# Nanobody variants against an Rrf2 family transcriptional regulator

The target is an Rrf2 family transcriptional regulator from the Parcubacteria group.

Target sequence: MFFSTKAHYAVVLLVALAKEDHPVSLRVVAAESGLPFEYCEKIAQDLKKKKIVSSVRGARGGYYLKKQAESVSLADIVKTVERVKPSLRNCTKRLGCDCSQKKCAKKDIWAHVERRVWDALDKVTLQQMM

Starting nanobody, numbered sequentially along the chain: QVQLQESGGGLVQAGGSLRLSCAASGYTVSTNAVGWYRQAPGKEREFVAAIYFRGLTNYADSVKGRFTISRDNAKNTVYLQMNSLKPEDTAVYYCAALDEDRDEFAYWGQGTQVTVSS

All structures and binding outcomes here are computed predictions, and none has been checked by experiment.

## CDR3 and CDR2 around target Val56

The first variant, p.Arg102Tyr in CDR3, is predicted to be tolerated, ranking level with the starting design, which remains the baseline. Both residues hydrogen-bond to target Arg57 through their own backbone, which probably explains why the side chain matters little. Binder Glu104 also comes to rest against Arg57, without evident benefit.

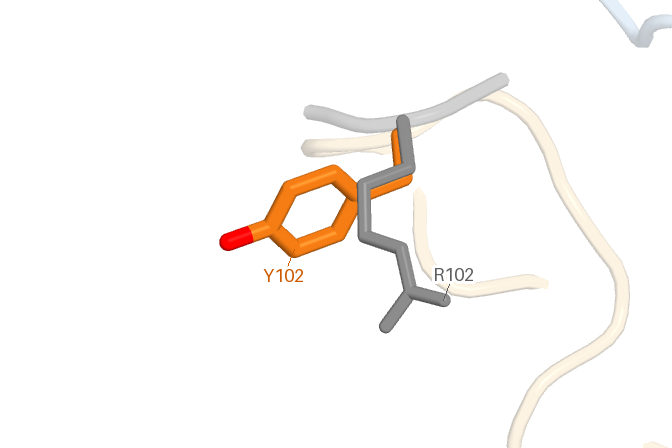
The p.Arg102Tyr site, with the old side chain gray and the new one orange; target residues, blue in the close-ups, are too distant to appear here. Here and below, any dashes link polar atoms that lie close in one sampled model; the text counts only contacts that most of the models share.

In CDR2, p.Tyr52Val/p.Phe53Tyr/p.Leu56Gly/p.Asn58Met is predicted to be severely damaging. Baseline Tyr52 lies against target Pro23, Val56 and Tyr64, while binder Phe53 covers Tyr64 and the Lys66–Gln68 loop. Binder Leu56 meets target Asp21 and His22, and binder Asn58 hydrogen-bonds to the target's Arg60 backbone. The variant has no reliable pose; lost packing surface is a plausible cause, but no single substitution can be blamed.

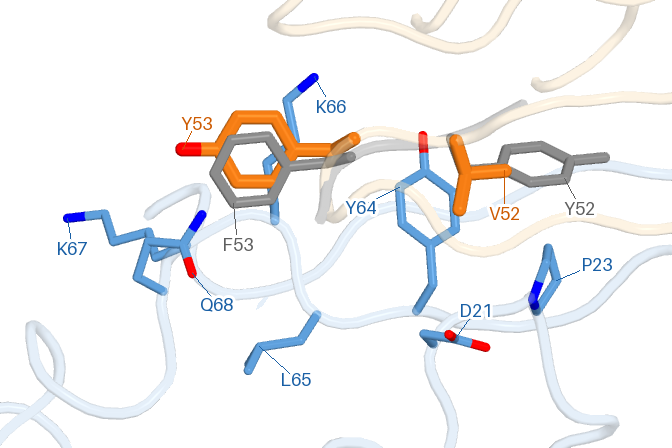
The p.Tyr52Val/p.Phe53Tyr substitutions near target Pro23, Tyr64 and Lys66–Gln68.

With p.Leu98Phe in CDR3, predicted affinity decreases sharply. Leucine makes a hydrophobic contact with Val56 on a target strand, whereas the phenylalanine variant cannot be placed with confidence. The ring is just as nonpolar, so I suspect its size and rigidity.

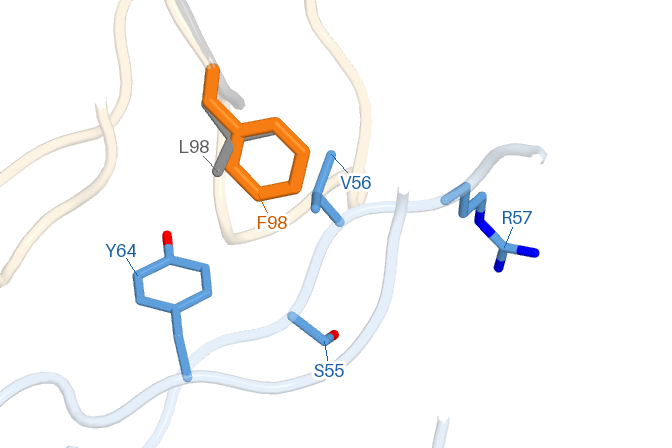
The p.Leu98Phe variant laid onto the earlier pose, beside target Ser55, Val56, Arg57 and Tyr64.

Further along CDR3, p.Asp103Ser is expected to enhance affinity and becomes the baseline. Aspartate forms a salt bridge with Lys48 on a target helix, where serine makes a hydrogen bond instead. Serine keeps the hydrogen bond to target Ser55 and the backbone pairing with Arg57, and adds a bond to the Ser55 backbone and packing against Val56. A close fit to the strand seems to matter more here than charge.

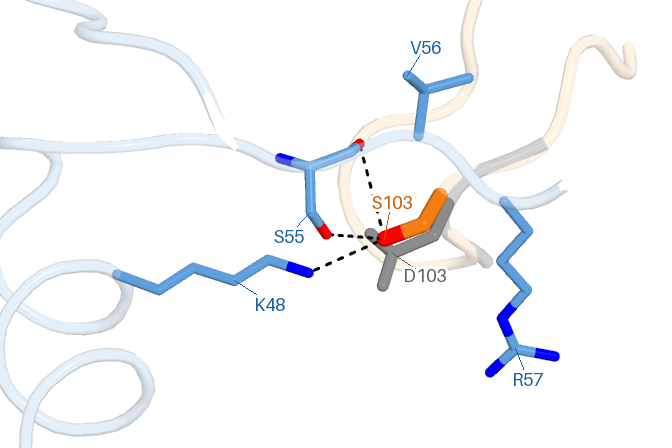
The p.Asp103Ser substitution with target Lys48, Ser55, Val56 and Arg57.

Spanning all three CDRs, p.Asn32Trp/p.Arg54Leu/p.Ser103Asn/p.Glu104Asp ranks far lower. In the baseline, binder Asn32 hydrogen-bonds to target Lys66, binder Arg54 rests on target Leu65, and binder Glu104 only grazes target Arg57. No dependable complex emerges. Enlarging residue 32 or the closely fitted Ser103 could disrupt hydrogen bonds, though the effects cannot be separated.

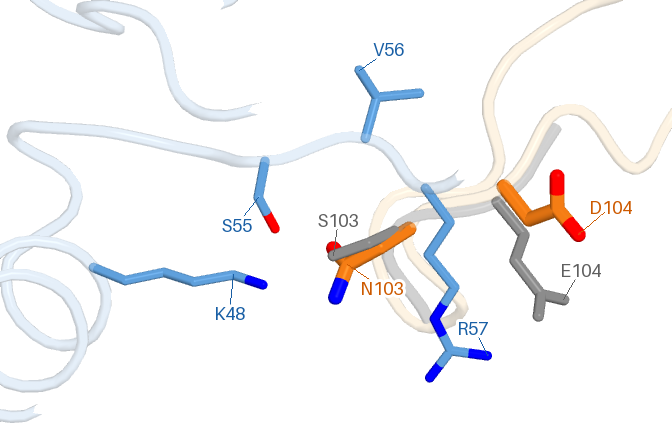
The p.Ser103Asn/p.Glu104Asp substitutions near target Lys48 and Ser55–Arg57.

## CDR2 and the target's Asp21–Pro23 loop

The modelled interaction gets much weaker with p.Tyr52His/p.Leu56Val/p.Asn58Arg/p.Leu98Phe, and again the pose is uncertain. The CDR2 substitutions alter residues facing the target's Asp21–Pro23 loop and Arg60. However, p.Leu98Phe is already highly damaging alone in the predictions, so this variant says little about the others.

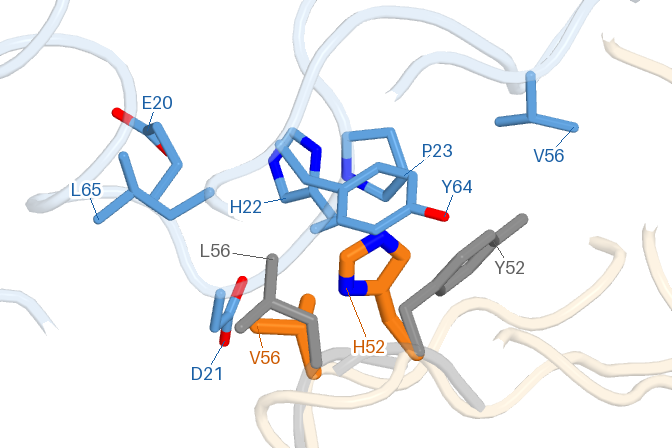
The p.Tyr52His/p.Leu56Val substitutions laid onto the earlier pose, near target Asp21–Pro23, Val56 and Tyr64.

By itself, p.Leu56Val is expected to reduce affinity. The shorter, branched side chain still meets target Asp21 and His22 and now touches Pro23, as does binder Asn58. These added contacts do not explain the decline, and leucine stays.

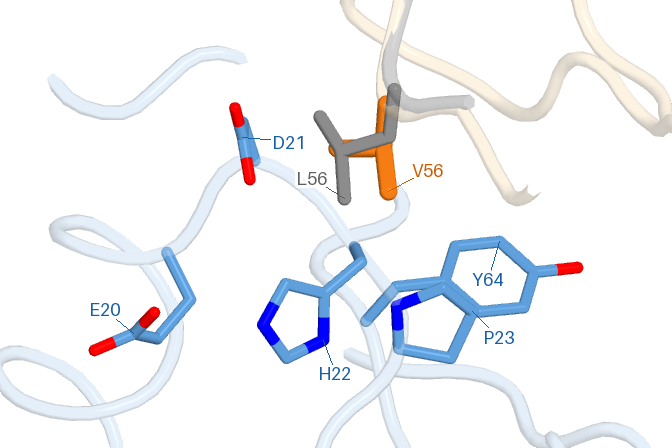
The p.Leu56Val substitution beside target Glu20–Pro23 and Tyr64.

For p.Tyr52Trp/p.Leu56Phe/p.Thr57Arg/p.Glu100His, predicted affinity decreases steeply, with no trustworthy pose. Larger rings at binder positions 52 and 56 may crowd the target's Asp21–Pro23 loop, and might disturb the backbone pairing of binder residue 57 with Asp21. Histidine also removes the negative charge that binder Glu100 offers target Lys66. Any of these could contribute.

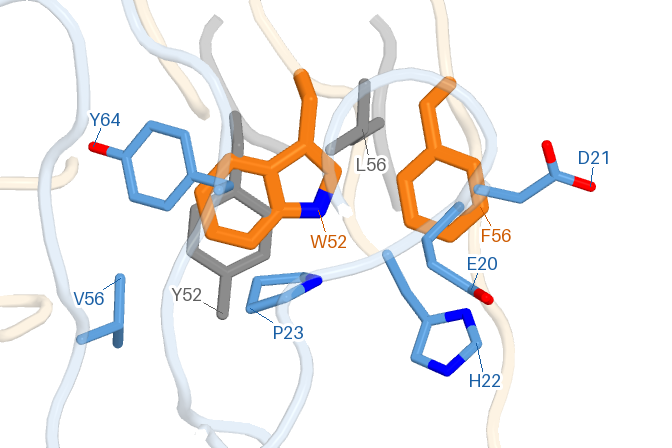
The p.Tyr52Trp/p.Leu56Phe substitutions near target Asp21–Pro23, Val56 and Tyr64.

## Around target Tyr64 and Lys66

The single CDR3 substitution p.Glu100Ser ranks lower than the baseline. Glutamate lies along target Lys66 and forms a salt bridge with it, while serine only brushes target Lys48, Ser54 and Lys66. Unlike position 103, this one appears to need an acid's charge, its reach, or both.

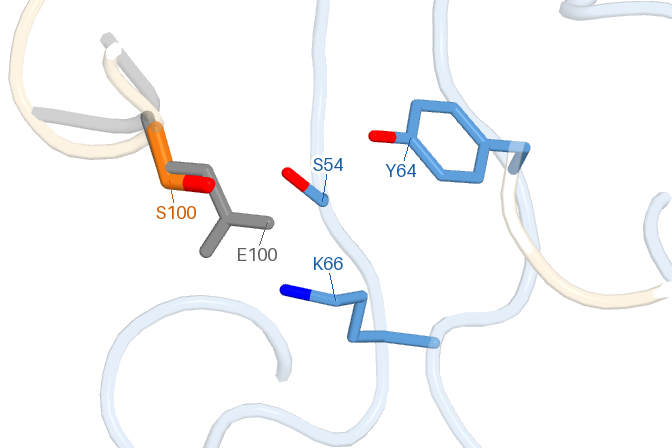
The p.Glu100Ser substitution with target Ser54, Tyr64 and Lys66.

Across CDR1 and CDR2, p.Thr31Lys/p.Asn32Gly/p.Tyr52Trp/p.Asn58Val is predicted to be very damaging. The baseline holds target Lys66 through the backbone of binder Thr31 and through Asn32. The variant puts a positive charge near that lysine, removes the polar side chains at binder positions 32 and 58, and enlarges the ring facing target Pro23. Without a credible pose, the cause remains open.

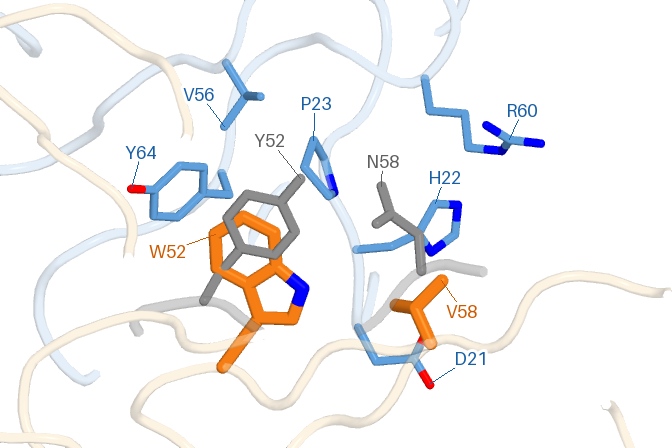
The p.Tyr52Trp/p.Asn58Val substitutions near target Pro23, Val56, Arg60 and Tyr64.

Back in CDR3, p.Leu98Tyr makes the modelled interaction far weaker. Leucine's contact with target Val56 gives way to an unresolved binding mode, as with phenylalanine. Adding a hydroxyl offers no rescue, consistent with too little room for a ring.

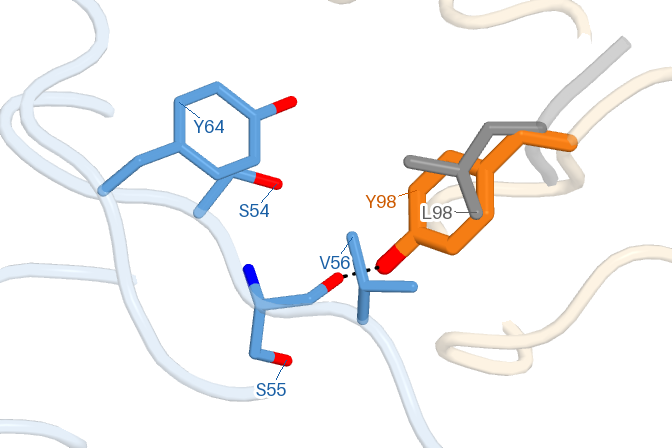
The p.Leu98Tyr substitution beside target Ser54–Val56 and Tyr64.

Predicted affinity decreases with p.Phe53Leu in CDR2. Phenylalanine spreads over target Tyr64, Lys66, Lys67 and Gln68, but leucine reaches only Lys66, and binder Thr31 loses its backbone bond to that lysine. Binder Arg54 gains a hydrogen bond to the target's Leu65 backbone and binder Leu56 reaches Tyr64, apparently without compensating.

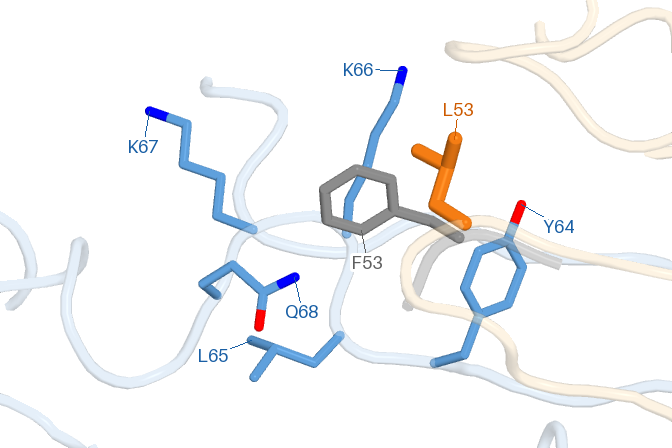
The p.Phe53Leu substitution with target Tyr64–Gln68.

At the same position, p.Phe53Tyr also ranks lower. Tyrosine retains target Lys66 and Lys67 but loses Tyr64 and Gln68. The hydroxyl may shift the ring; aromatic character alone is evidently insufficient, and the baseline keeps phenylalanine.

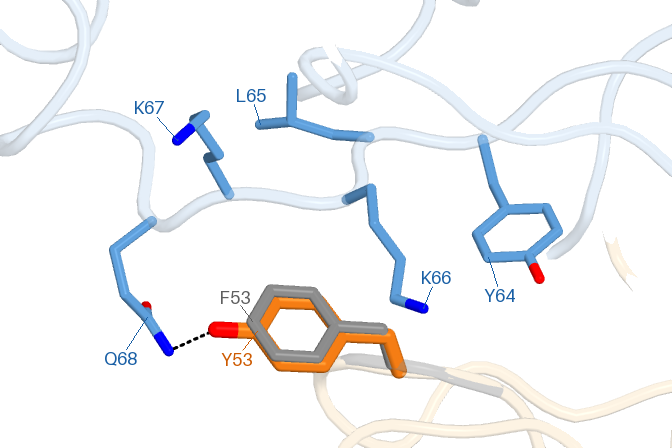
The p.Phe53Tyr substitution with target Tyr64–Gln68.

## The CDR2 turn and the target's strands

The combination p.Ala33Gly/p.Gly55Pro/p.Leu56Val/p.Asn58Ser is predicted to be advantageous and is carried forward as the baseline. Binder Val56 now packs against target Asp21, His22, Pro23 and Tyr64, and binder Ser58 preserves the hydrogen bond to the Arg60 backbone. In CDR1, glycine gives up alanine's faint touch on Tyr64. Binder Pro55 makes no lasting target contact, though it may stiffen the turn. Since p.Leu56Val alone ranks lower, context matters, and the credit belongs to the set.

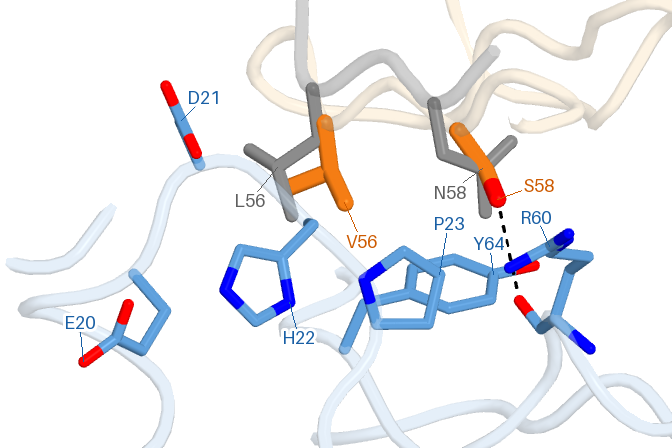
The p.Leu56Val/p.Asn58Ser substitutions near target Asp21–Pro23, Arg60 and Tyr64.

On this baseline, p.Leu98Arg is expected to reduce affinity greatly. Arginine exchanges leucine's packing on target Val56 for a hydrogen bond to the Ser55 backbone. Meanwhile, binder Ser103 loses its own bond to that backbone and its contact with Val56. Binder Glu100 gains a bond to target Ser54 but stops packing on Lys66. As with the rings, a larger side chain seems to fit poorly, here unsettling its neighbours.

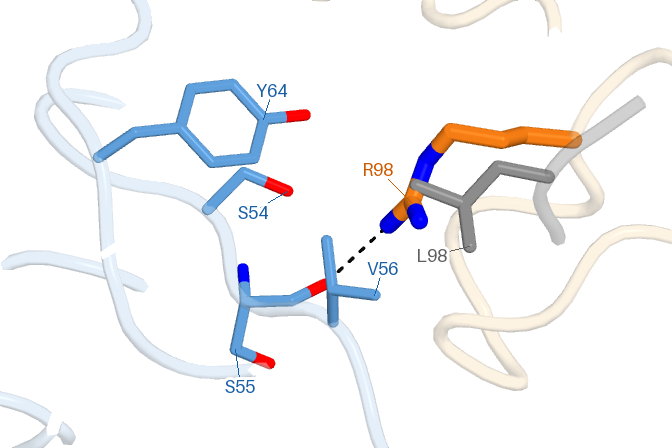
The p.Leu98Arg substitution beside target Ser54–Val56 and Tyr64.

In CDR2, p.Val56Thr leaves predicted affinity essentially unchanged, and valine is retained. Threonine has nearly the same branched shape and meets the same target residues, Asp21, His22, Pro23 and Tyr64. This partly polar surface appears to accept either a methyl or a hydroxyl.

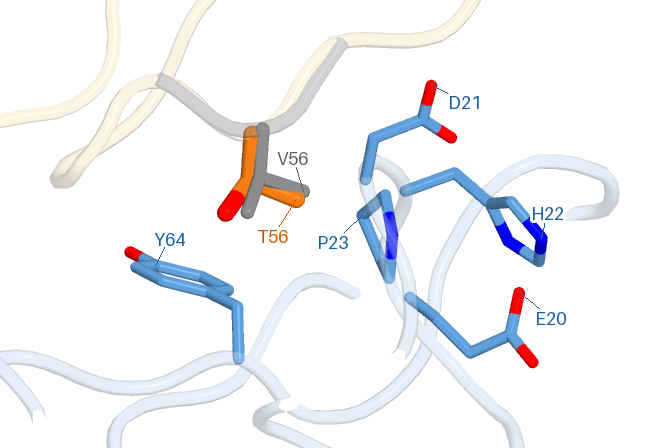
The p.Val56Thr substitution beside target Glu20–Pro23 and Tyr64.

The variant p.Phe53Gln is predicted to be tolerated, without displacing the baseline. Phenylalanine here covers target Lys66, Lys67 and Gln68, and glutamine only Lys66. Binder Thr31 loses its bond to that lysine, and binder Glu100 its packing. However, binder Arg54 gains hydrogen bonds to the backbones of target Glu20 and Leu65 and packs on Lys66, which may offset the losses. Leucine and tyrosine were tested on a different baseline, so they are not directly comparable.

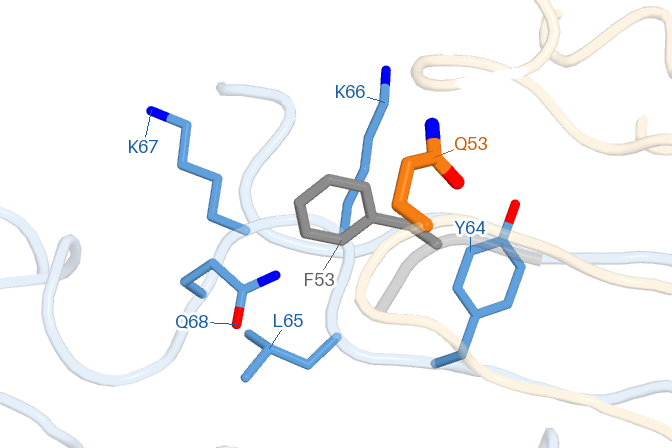
The p.Phe53Gln substitution with target Tyr64–Gln68.

## What the target asks of a binder

The best design carries p.Ala33Gly/p.Gly55Pro/p.Leu56Val/p.Asn58Ser/p.Asp103Ser. It ranks far higher than the start, although its predicted interface is only moderately confident.

Final nanobody: QVQLQESGGGLVQAGGSLRLSCAASGYTVSTNGVGWYRQAPGKEREFVAAIYFRPVTSYADSVKGRFTISRDNAKNTVYLQMNSLKPEDTAVYYCAALDEDRSEFAYWGQGTQVTVSS

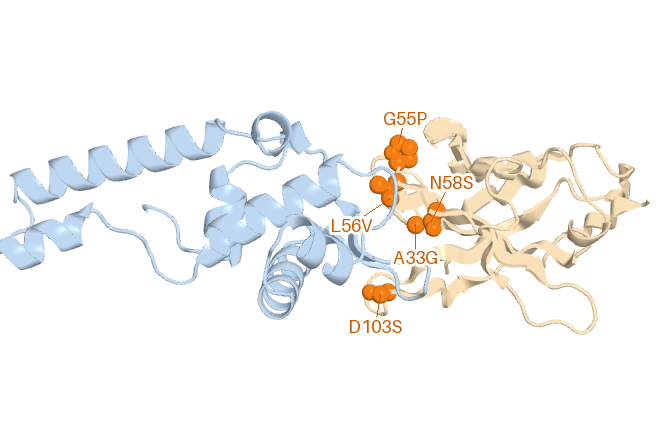
The final complex, with the target pale blue, the binder pale orange and side chains that differ from the start shown as orange spheres.

In CDR3, the predictions favor leucine at 98 against target Val56, a small hydroxyl side chain at 103 beside target Lys48 and Ser55, and glutamate at 100 for target Lys66. Position 102 bonds through its backbone and accepts arginine or tyrosine.

In CDR2, they favor a small branched residue at 56 against the target's Asp21–Pro23 loop, when accompanied by binder Gly33, Pro55 and Ser58. Phenylalanine suits position 53, with glutamine an equal in that setting. Binder Tyr52, on target Pro23, Val56 and Tyr64, is sensible to keep, although it is never substituted alone. The model also retains backbone pairing between binder Thr57 and target Asp21, and contacts from framework Phe47 and Asp61 to target Arg60.

The predictions argue against rings or arginine at binder position 98, serine at 100, and leucine or tyrosine at 53 in the original CDR2. They also caution against changing several contact residues at once, since every such variant that replaces Tyr52 or Ser103 loses its reliable pose.